# Mutating a nanobody against a KTSC domain

The target is a bacterial KTSC domain-containing protein.

Target sequence: MIKTLTKVNSSMVYAVGYDPDEELLEVVFTSGKIWGYENVPKEEYKSLINSRSIGSYMKENIIDCYPDFSIS

Starting nanobody, numbered sequentially along the chain: QVQLVESGGGSVQAGGSLRLSCVASGDIDDIYTIGWFRQAPGKEREGVAALLIHGGFTYYADSVKGRFTVSLDNAKNTVYLQMNSLKPEDTALYYCAAGRVLFTYALRPNVYDYWGQGTQVTVSA

Computed backbone of the complex, before any changes:
Amino acid sequence: MIKTLTKVNSSMVYAVGYDPDEELLEVVFTSGKIWGYENVPKEEYKSLINSRSIGSYMKENIIDCYPDFSIS
Amino acid sequence: QVQLVESGGGSVQAGGSLRLSCVASGDIDDIYTIGWFRQAPGKEREGVAALLIHGGFTYYADSVKGRFTVSLDNAKNTVYLQMNSLKPEDTALYYCAAGRVLFTYALRPNVYDYWGQGTQVTVSA
Repeated sequence: MIKTLTKVNSSMVYAVGYDPDEELLEVVFTSGKIWGYENVPKEEYKSLINSRSIGSYMKENIIDCYPDFSIS
Repeated sequence: QVQLVESGGGSVQAGGSLRLSCVASGDIDDIYTIGWFRQAPGKEREGVAALLIHGGFTYYADSVKGRFTVSLDNAKNTVYLQMNSLKPEDTALYYCAAGRVLFTYALRPNVYDYWGQGTQVTVSA
């Protein structure tokens, strides 16, 4: 659970992982890019993984909404 | 359960090259990240390089960047560490490790679930 990647069903996102202690969301995209998003509350992570469309949720609520950095 | 077996260690002179292998078997479909670690006598185990299996992304410790290259052969379930321009400071017992580790933490040994027994690399001046 903590600090682990989990595959998701999405054309955009291959896997996500979350560290609640650091509020770090890590996203592995199907394109092969890996991004980290800082200061992501646990409830935002839960909403992402429970959304009907993880790709749409990423575009609307995560990308450009949090401090981010490229891991790859 | 996952088993990891390292091989390819040995003795070389400074400036030489070695290629380490890490062969994975067992429940390998649950493995997302492979890391290479090393431990020199009297020192703590340190991360050297890591590979995310999806996409083949790699990350290196600053001390080996430009000299070491990690790669994956999916057909053989084998991860390689190519070590070039070896220095006496690279002398250590080298381990591979595997897990579902966030790639942000890929060089941290305490987050990995599976470990090999290690292969010795000795670099003489």

All structures and effects described here are computed predictions, not measurements, and real binding may differ.

## The CDR2 and CDR3 loops

What happens when the binder's Phe57, in CDR2, is mutated to Asn? Predicted affinity is higher. The ring rests against the target's Gly32, Ile34 and Ser72. Asn keeps the latter two contacts and forms hydrogen bonds with Ser72 and the Gly32 backbone, suggesting that these polar groups prefer an amide partner. This design becomes the parent, on which new mutations are made.

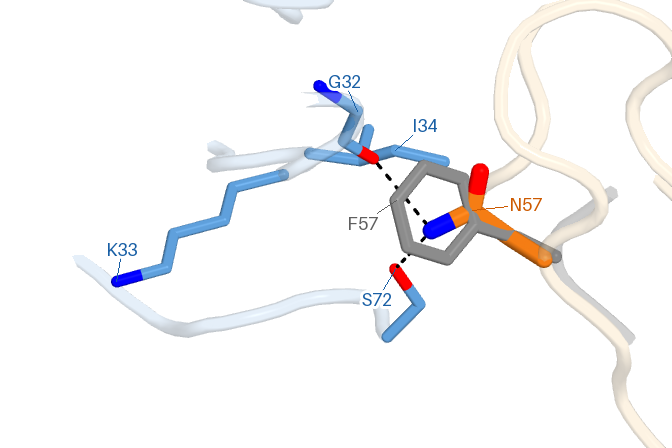
Phe57 to Asn, with the old side chain gray, the new one orange and the target's Gly32, Ile34 and Ser72 blue. The close-ups each come from a single predicted structure, whose polar contacts are dashed; the discussion ignores those that don't recur across predictions.

How does the binder fare with Phe103 to Leu, in CDR3? Computed binding goes down sharply, so the parent stays. Both residues touch the target's Ile34 and bond to Glu26 through their backbone, but Leu contacts Leu5 in place of Ile71. Binder Tyr59 picks up Ile71, while Asn57 loses its bond to target Gly32. In this parent, the ring may help seat both loops.

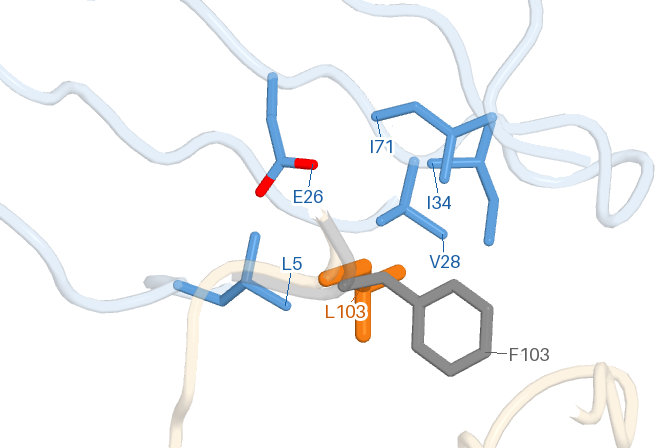
Phe103 to Leu near target Leu5, Glu26, Ile34 and Ile71.

And the opposite exchange next door, Leu102 to Phe? The design is predicted to bind much more weakly and is dropped. Leu lies against the target's Lys3, Thr4, Leu5, Gly17 and Glu26. Phe touches all of these plus Tyr18, but a longer reach need not mean a better fit, and the rigid ring may crowd the site.

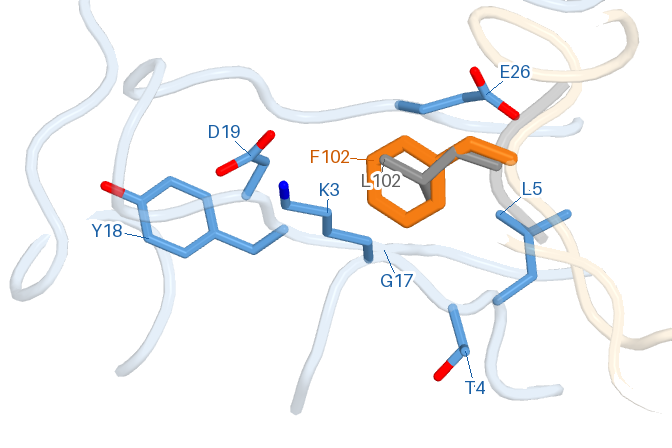
Leu102 to Phe among target Lys3, Thr4, Leu5, Gly17, Tyr18 and Glu26.

## Around the target's Tyr14 and Ile34

What comes of pairing His54 to Phe, in CDR2, with Asp113 to Glu, in CDR3? The modelled interaction gets stronger, and both mutations enter the parent. Phe keeps the contact with target Tyr14, gives up a hydrogen bond to the Thr30 backbone and reaches Lys7. Binder Phe103 also gains target Ser72. Position 113 has no lasting target contact either way, so greasier packing at 54 is a plausible cause, though this round cannot separate the two mutations.

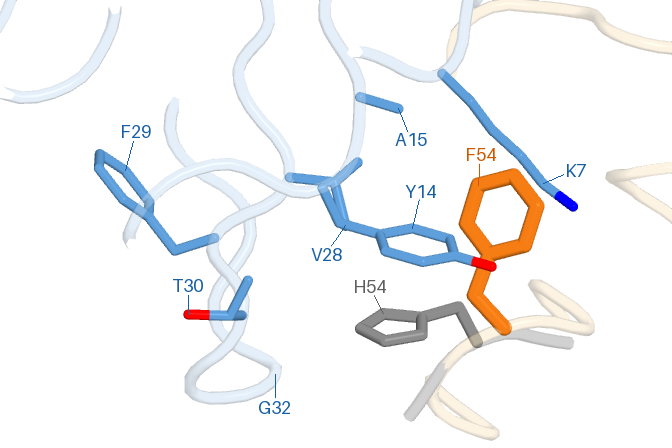
His54 to Phe beside target Lys7, Tyr14 and Thr30.

What does Phe103 to Leu do in this parent? Predicted affinity is far lower, and Phe stays. Leu trades the target's Ile71 and Ser72 for Leu5. Binder Tyr59 again meets Ile71, and binder Tyr105 leaves target Leu24, so the disturbance appears to spread along CDR3.

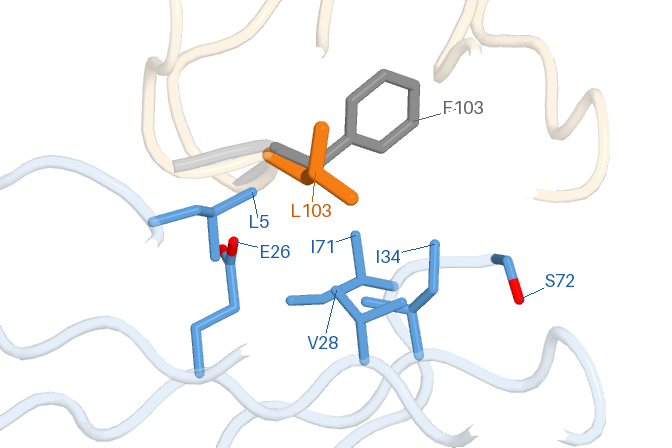
Phe103 to Leu with target Leu5, Ile34, Ile71 and Ser72.

Suppose we mutate Phe54 to Met? This is expected to reduce affinity, so it is not kept. Met still touches the target's Tyr14 but no longer Lys7. A flexible chain probably covers the tyrosine less well than a flat ring does.

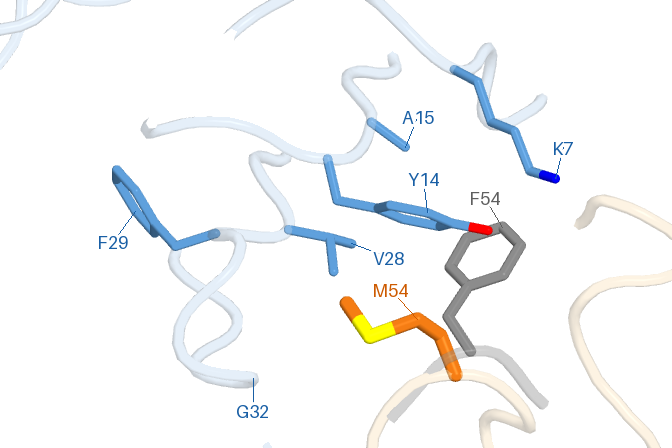
Phe54 to Met next to target Lys7 and Tyr14.

What about something small and polar, Phe103 to Ser? The modelled interaction gets much weaker, and the parent stands. Ser adds a side-chain hydrogen bond to the target's Glu26 and still touches Ile34, but loses Ile71 and Ser72. In CDR2, Leu52 leaves target Val28, and Phe54 shifts from target Lys7 to Thr30. The new bond seems a poor exchange for hydrophobic bulk.

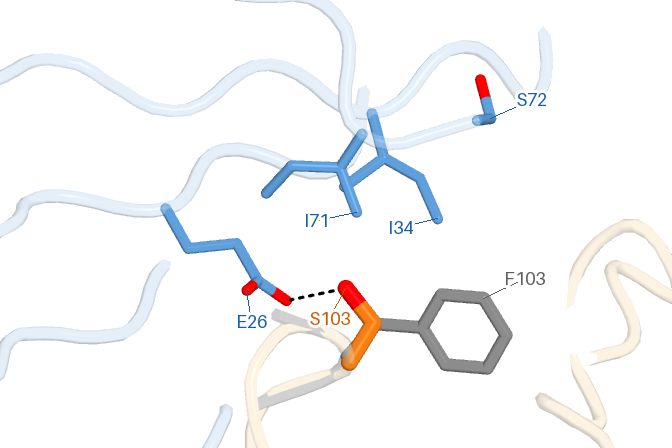
Phe103 to Ser near target Glu26, Ile34, Ile71 and Ser72.

Where does Phe54 to Tyr, together with Arg100 to Ala in CDR3, take us? Computed binding holds about level, and neither is adopted. Tyr loses the target's Lys7, but lies against Tyr14, Val28 and Thr30 and bonds to the Thr30 backbone. Like Arg, Ala touches target Thr4 and makes a backbone-to-backbone hydrogen bond with Leu5. The long Arg side chain looks dispensable, unless the two effects cancel.

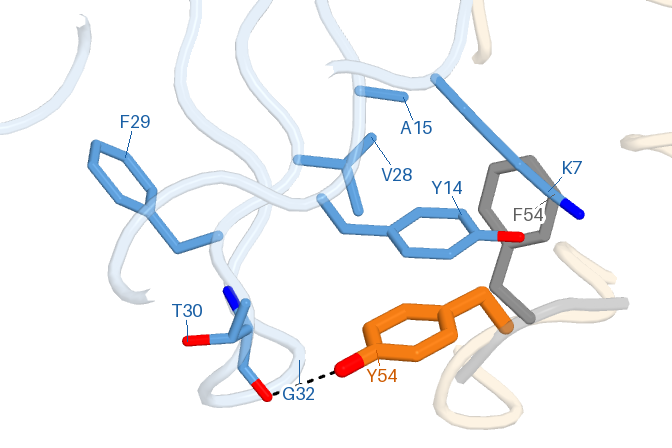
Phe54 to Tyr with target Lys7, Tyr14, Val28 and Thr30.

## The CDR1 and CDR3 contacts

What follows from Ile31 to Thr, in CDR1? The mutation is expected to enhance affinity and joins the parent. Ile has no consistent target contact, whereas Thr settles against the target's Lys7 and Tyr14. Its neighbors adjust: binder Tyr32 leaves target Leu5 and Lys7, and binder Phe54 moves from Lys7 to Thr30. A smaller, polar residue may let the loop sit more comfortably here.

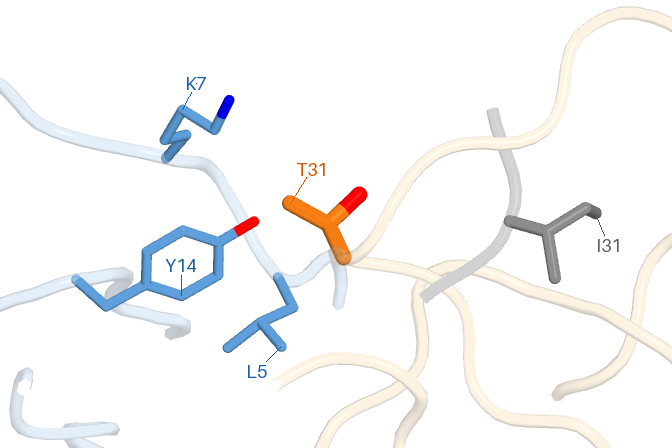
Ile31 to Thr near target Leu5, Lys7 and Tyr14, with the old binder laid onto the new pose.

With Thr31 in place, how does Phe103 to Leu turn out? Predicted affinity is about the same, and the parent keeps Phe. Leu retains the backbone bond to target Glu26 but loses Ile34 and Ile71. As before, binder Tyr59 meets Ile71 and binder Tyr105 leaves target Leu24. The contacts do not explain why the penalty disappears, but a mutation's effect can evidently depend on its parent.

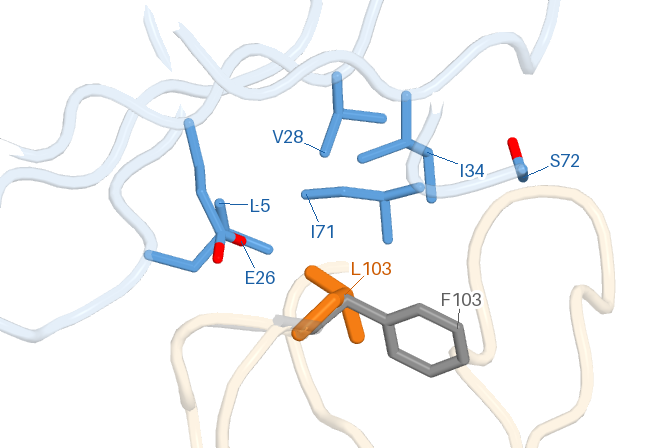
Phe103 to Leu beside target Glu26, Ile34 and Ile71.

What if Thr31 is mutated to Phe? Computed binding goes down steeply, so Thr remains. The ring touches the target's Tyr14 but loses Lys7. Binder Asp30 gains a hydrogen bond to Tyr14 and binder Leu102 regains target Leu5, without making up the loss. Phe is probably too bulky for this spot.

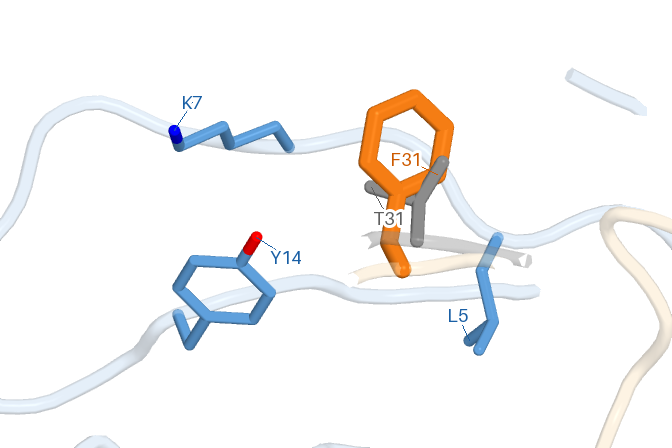
Thr31 to Phe with target Lys7 and Tyr14.

Does Val101 to Leu, in CDR3, make a difference? The modelled interaction is essentially unchanged, and Val stays. Either residue only grazes the target's Lys3, Leu5 and Glu26, so the extra carbon likely has little to act on.

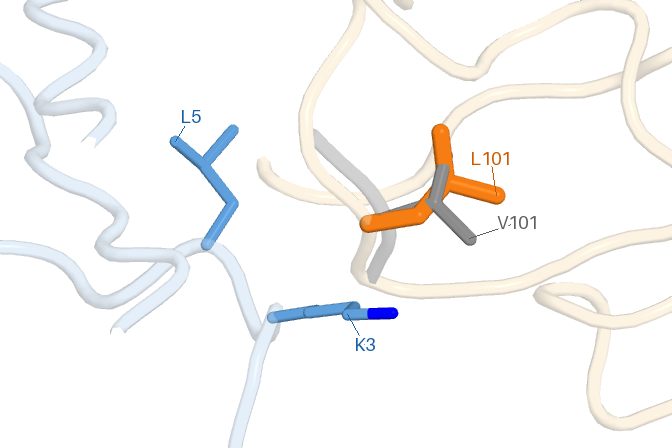
Val101 to Leu near target Lys3 and Leu5.

How does Leu102 to Phe behave in the current parent? Predicted affinity is far lower, and the mutation is discarded. Phe keeps the target's Lys3, Thr4, Gly17 and Glu26, extends to Tyr18 and Asp19, and gains a backbone hydrogen bond with Lys3. The added contacts do not account for the drop, so poor shape is again a reasonable guess. Glycine has no side chain, and the hollow over Gly17 may be just right for Leu.

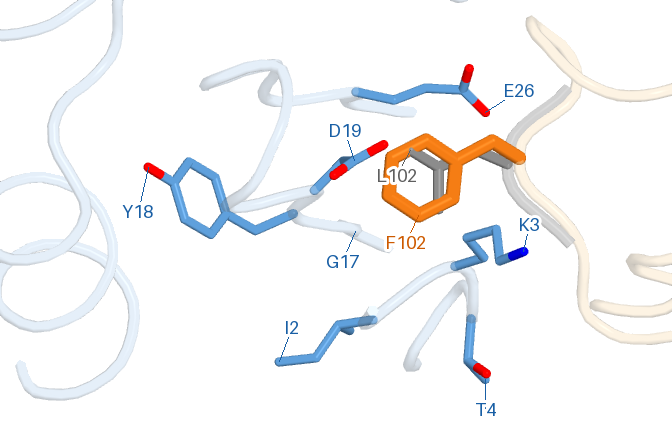
Leu102 to Phe among target Lys3, Gly17, Tyr18, Asp19 and Glu26.

What about trimming a methyl group from each loop, with Thr31 to Ser and Thr104 to Ser? Computed binding hardly moves, and the parent keeps both threonines. Ser31 still touches the target's Lys7 and Tyr14, adding a backbone hydrogen bond to Tyr14, while binder Asp29 forms a salt bridge with Lys7. Ser104 loses target Leu24 but preserves the backbone and side-chain bonds to Glu26. A small residue with a hydroxyl may suffice at both sites, though gains and losses could be offsetting.

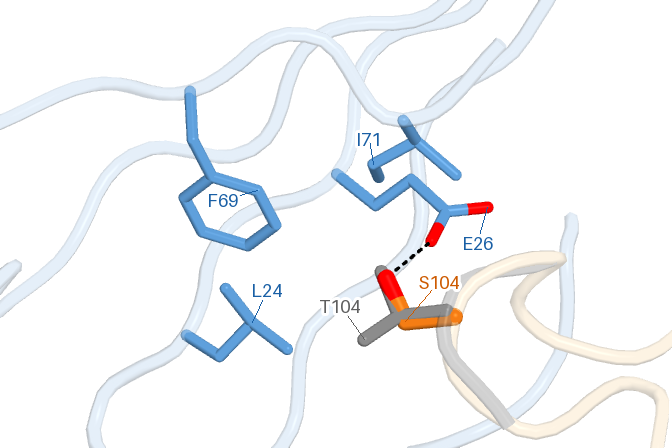
Thr104 to Ser beside target Leu24 and Glu26.

And if Leu102 to Phe comes with Thr104 to Ile? The pair is predicted to bind far more weakly and is set aside. Phe again spreads to the target's Tyr18 and Asp19. Ile touches target Leu24, Phe69 and Ile71, but has no hydroxyl for the side-chain bond to Glu26. Since Phe102 alone brings a large predicted loss, we cannot tell what Ile contributes.

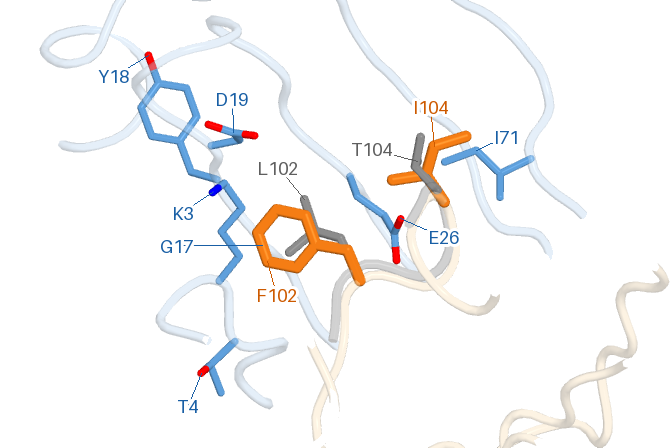
Leu102 to Phe and Thr104 to Ile, with target Tyr18, Asp19, Glu26 and Ile71.

## CDR2 at the target's Thr30

What does Phe54 to Tyr do on its own? Predicted affinity stays about where it is, so Phe is retained. Both rings lie against the target's Tyr14, Val28 and Thr30. Tyr adds a hydrogen bond to the Thr30 backbone, but binder Asn57 loses its contact and bond with target Ser72, perhaps cancelling the gain.

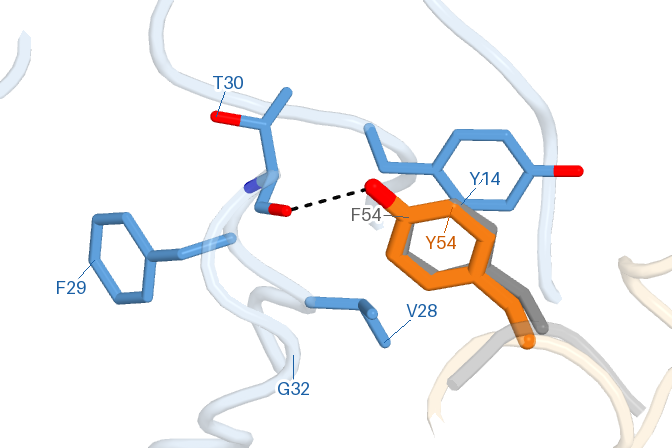
Phe54 to Tyr against target Tyr14, Val28 and Thr30.

## What this target wants from a binder

The best design carries Ile31 to Thr, His54 to Phe, Phe57 to Asn and Asp113 to Glu. It has a confidently modelled interface and is predicted to bind far more tightly than the starting nanobody.

Final sequence: QVQLVESGGGSVQAGGSLRLSCVASGDIDDTYTIGWFRQAPGKEREGVAALLIFGGNTYYADSVKGRFTVSLDNAKNTVYLQMNSLKPEDTALYYCAAGRVLFTYALRPNVYEYWGQGTQVTVSA

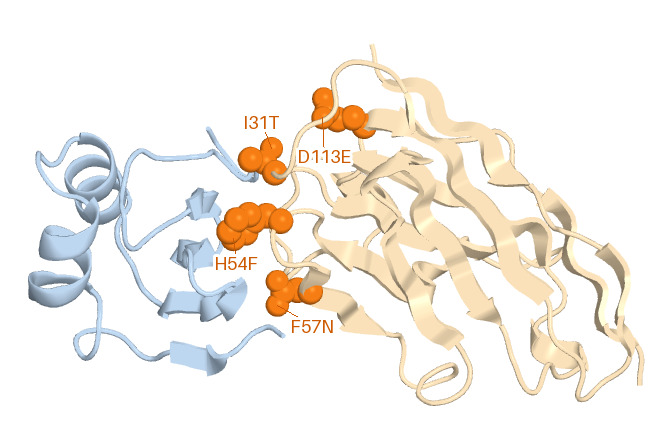
The final complex, with the target pale blue, the binder pale orange and the mutated side chains as orange spheres.

In CDR1, the predictions favor a small polar residue at 31, against the target's Lys7 and Tyr14. In CDR2, they favor Phe or Tyr at 54, over target Tyr14, Val28 and Thr30, and Asn at 57, bonding to target Gly32 and Ser72. Binder Leu52 covers target Val28 and Ile34, though it is never varied.

In CDR3, the predictions favor Leu at 102, over target Gly17, and Phe as the dependable choice at 103, against target Ile34 and Ile71. Thr104, or probably Ser, supplies a hydroxyl to target Glu26, and the untested Tyr105 bonds to target Asp19. Position 100 seems to act through its backbone, and 101 accepts Val or Leu.

The predictions argue against Phe at 31 or 102, Met at 54 and Ser at 103, while Leu at 103 is tolerated only in the parent carrying Thr31. Throughout, a side chain's fit appears to matter more than how many neighbors it touches.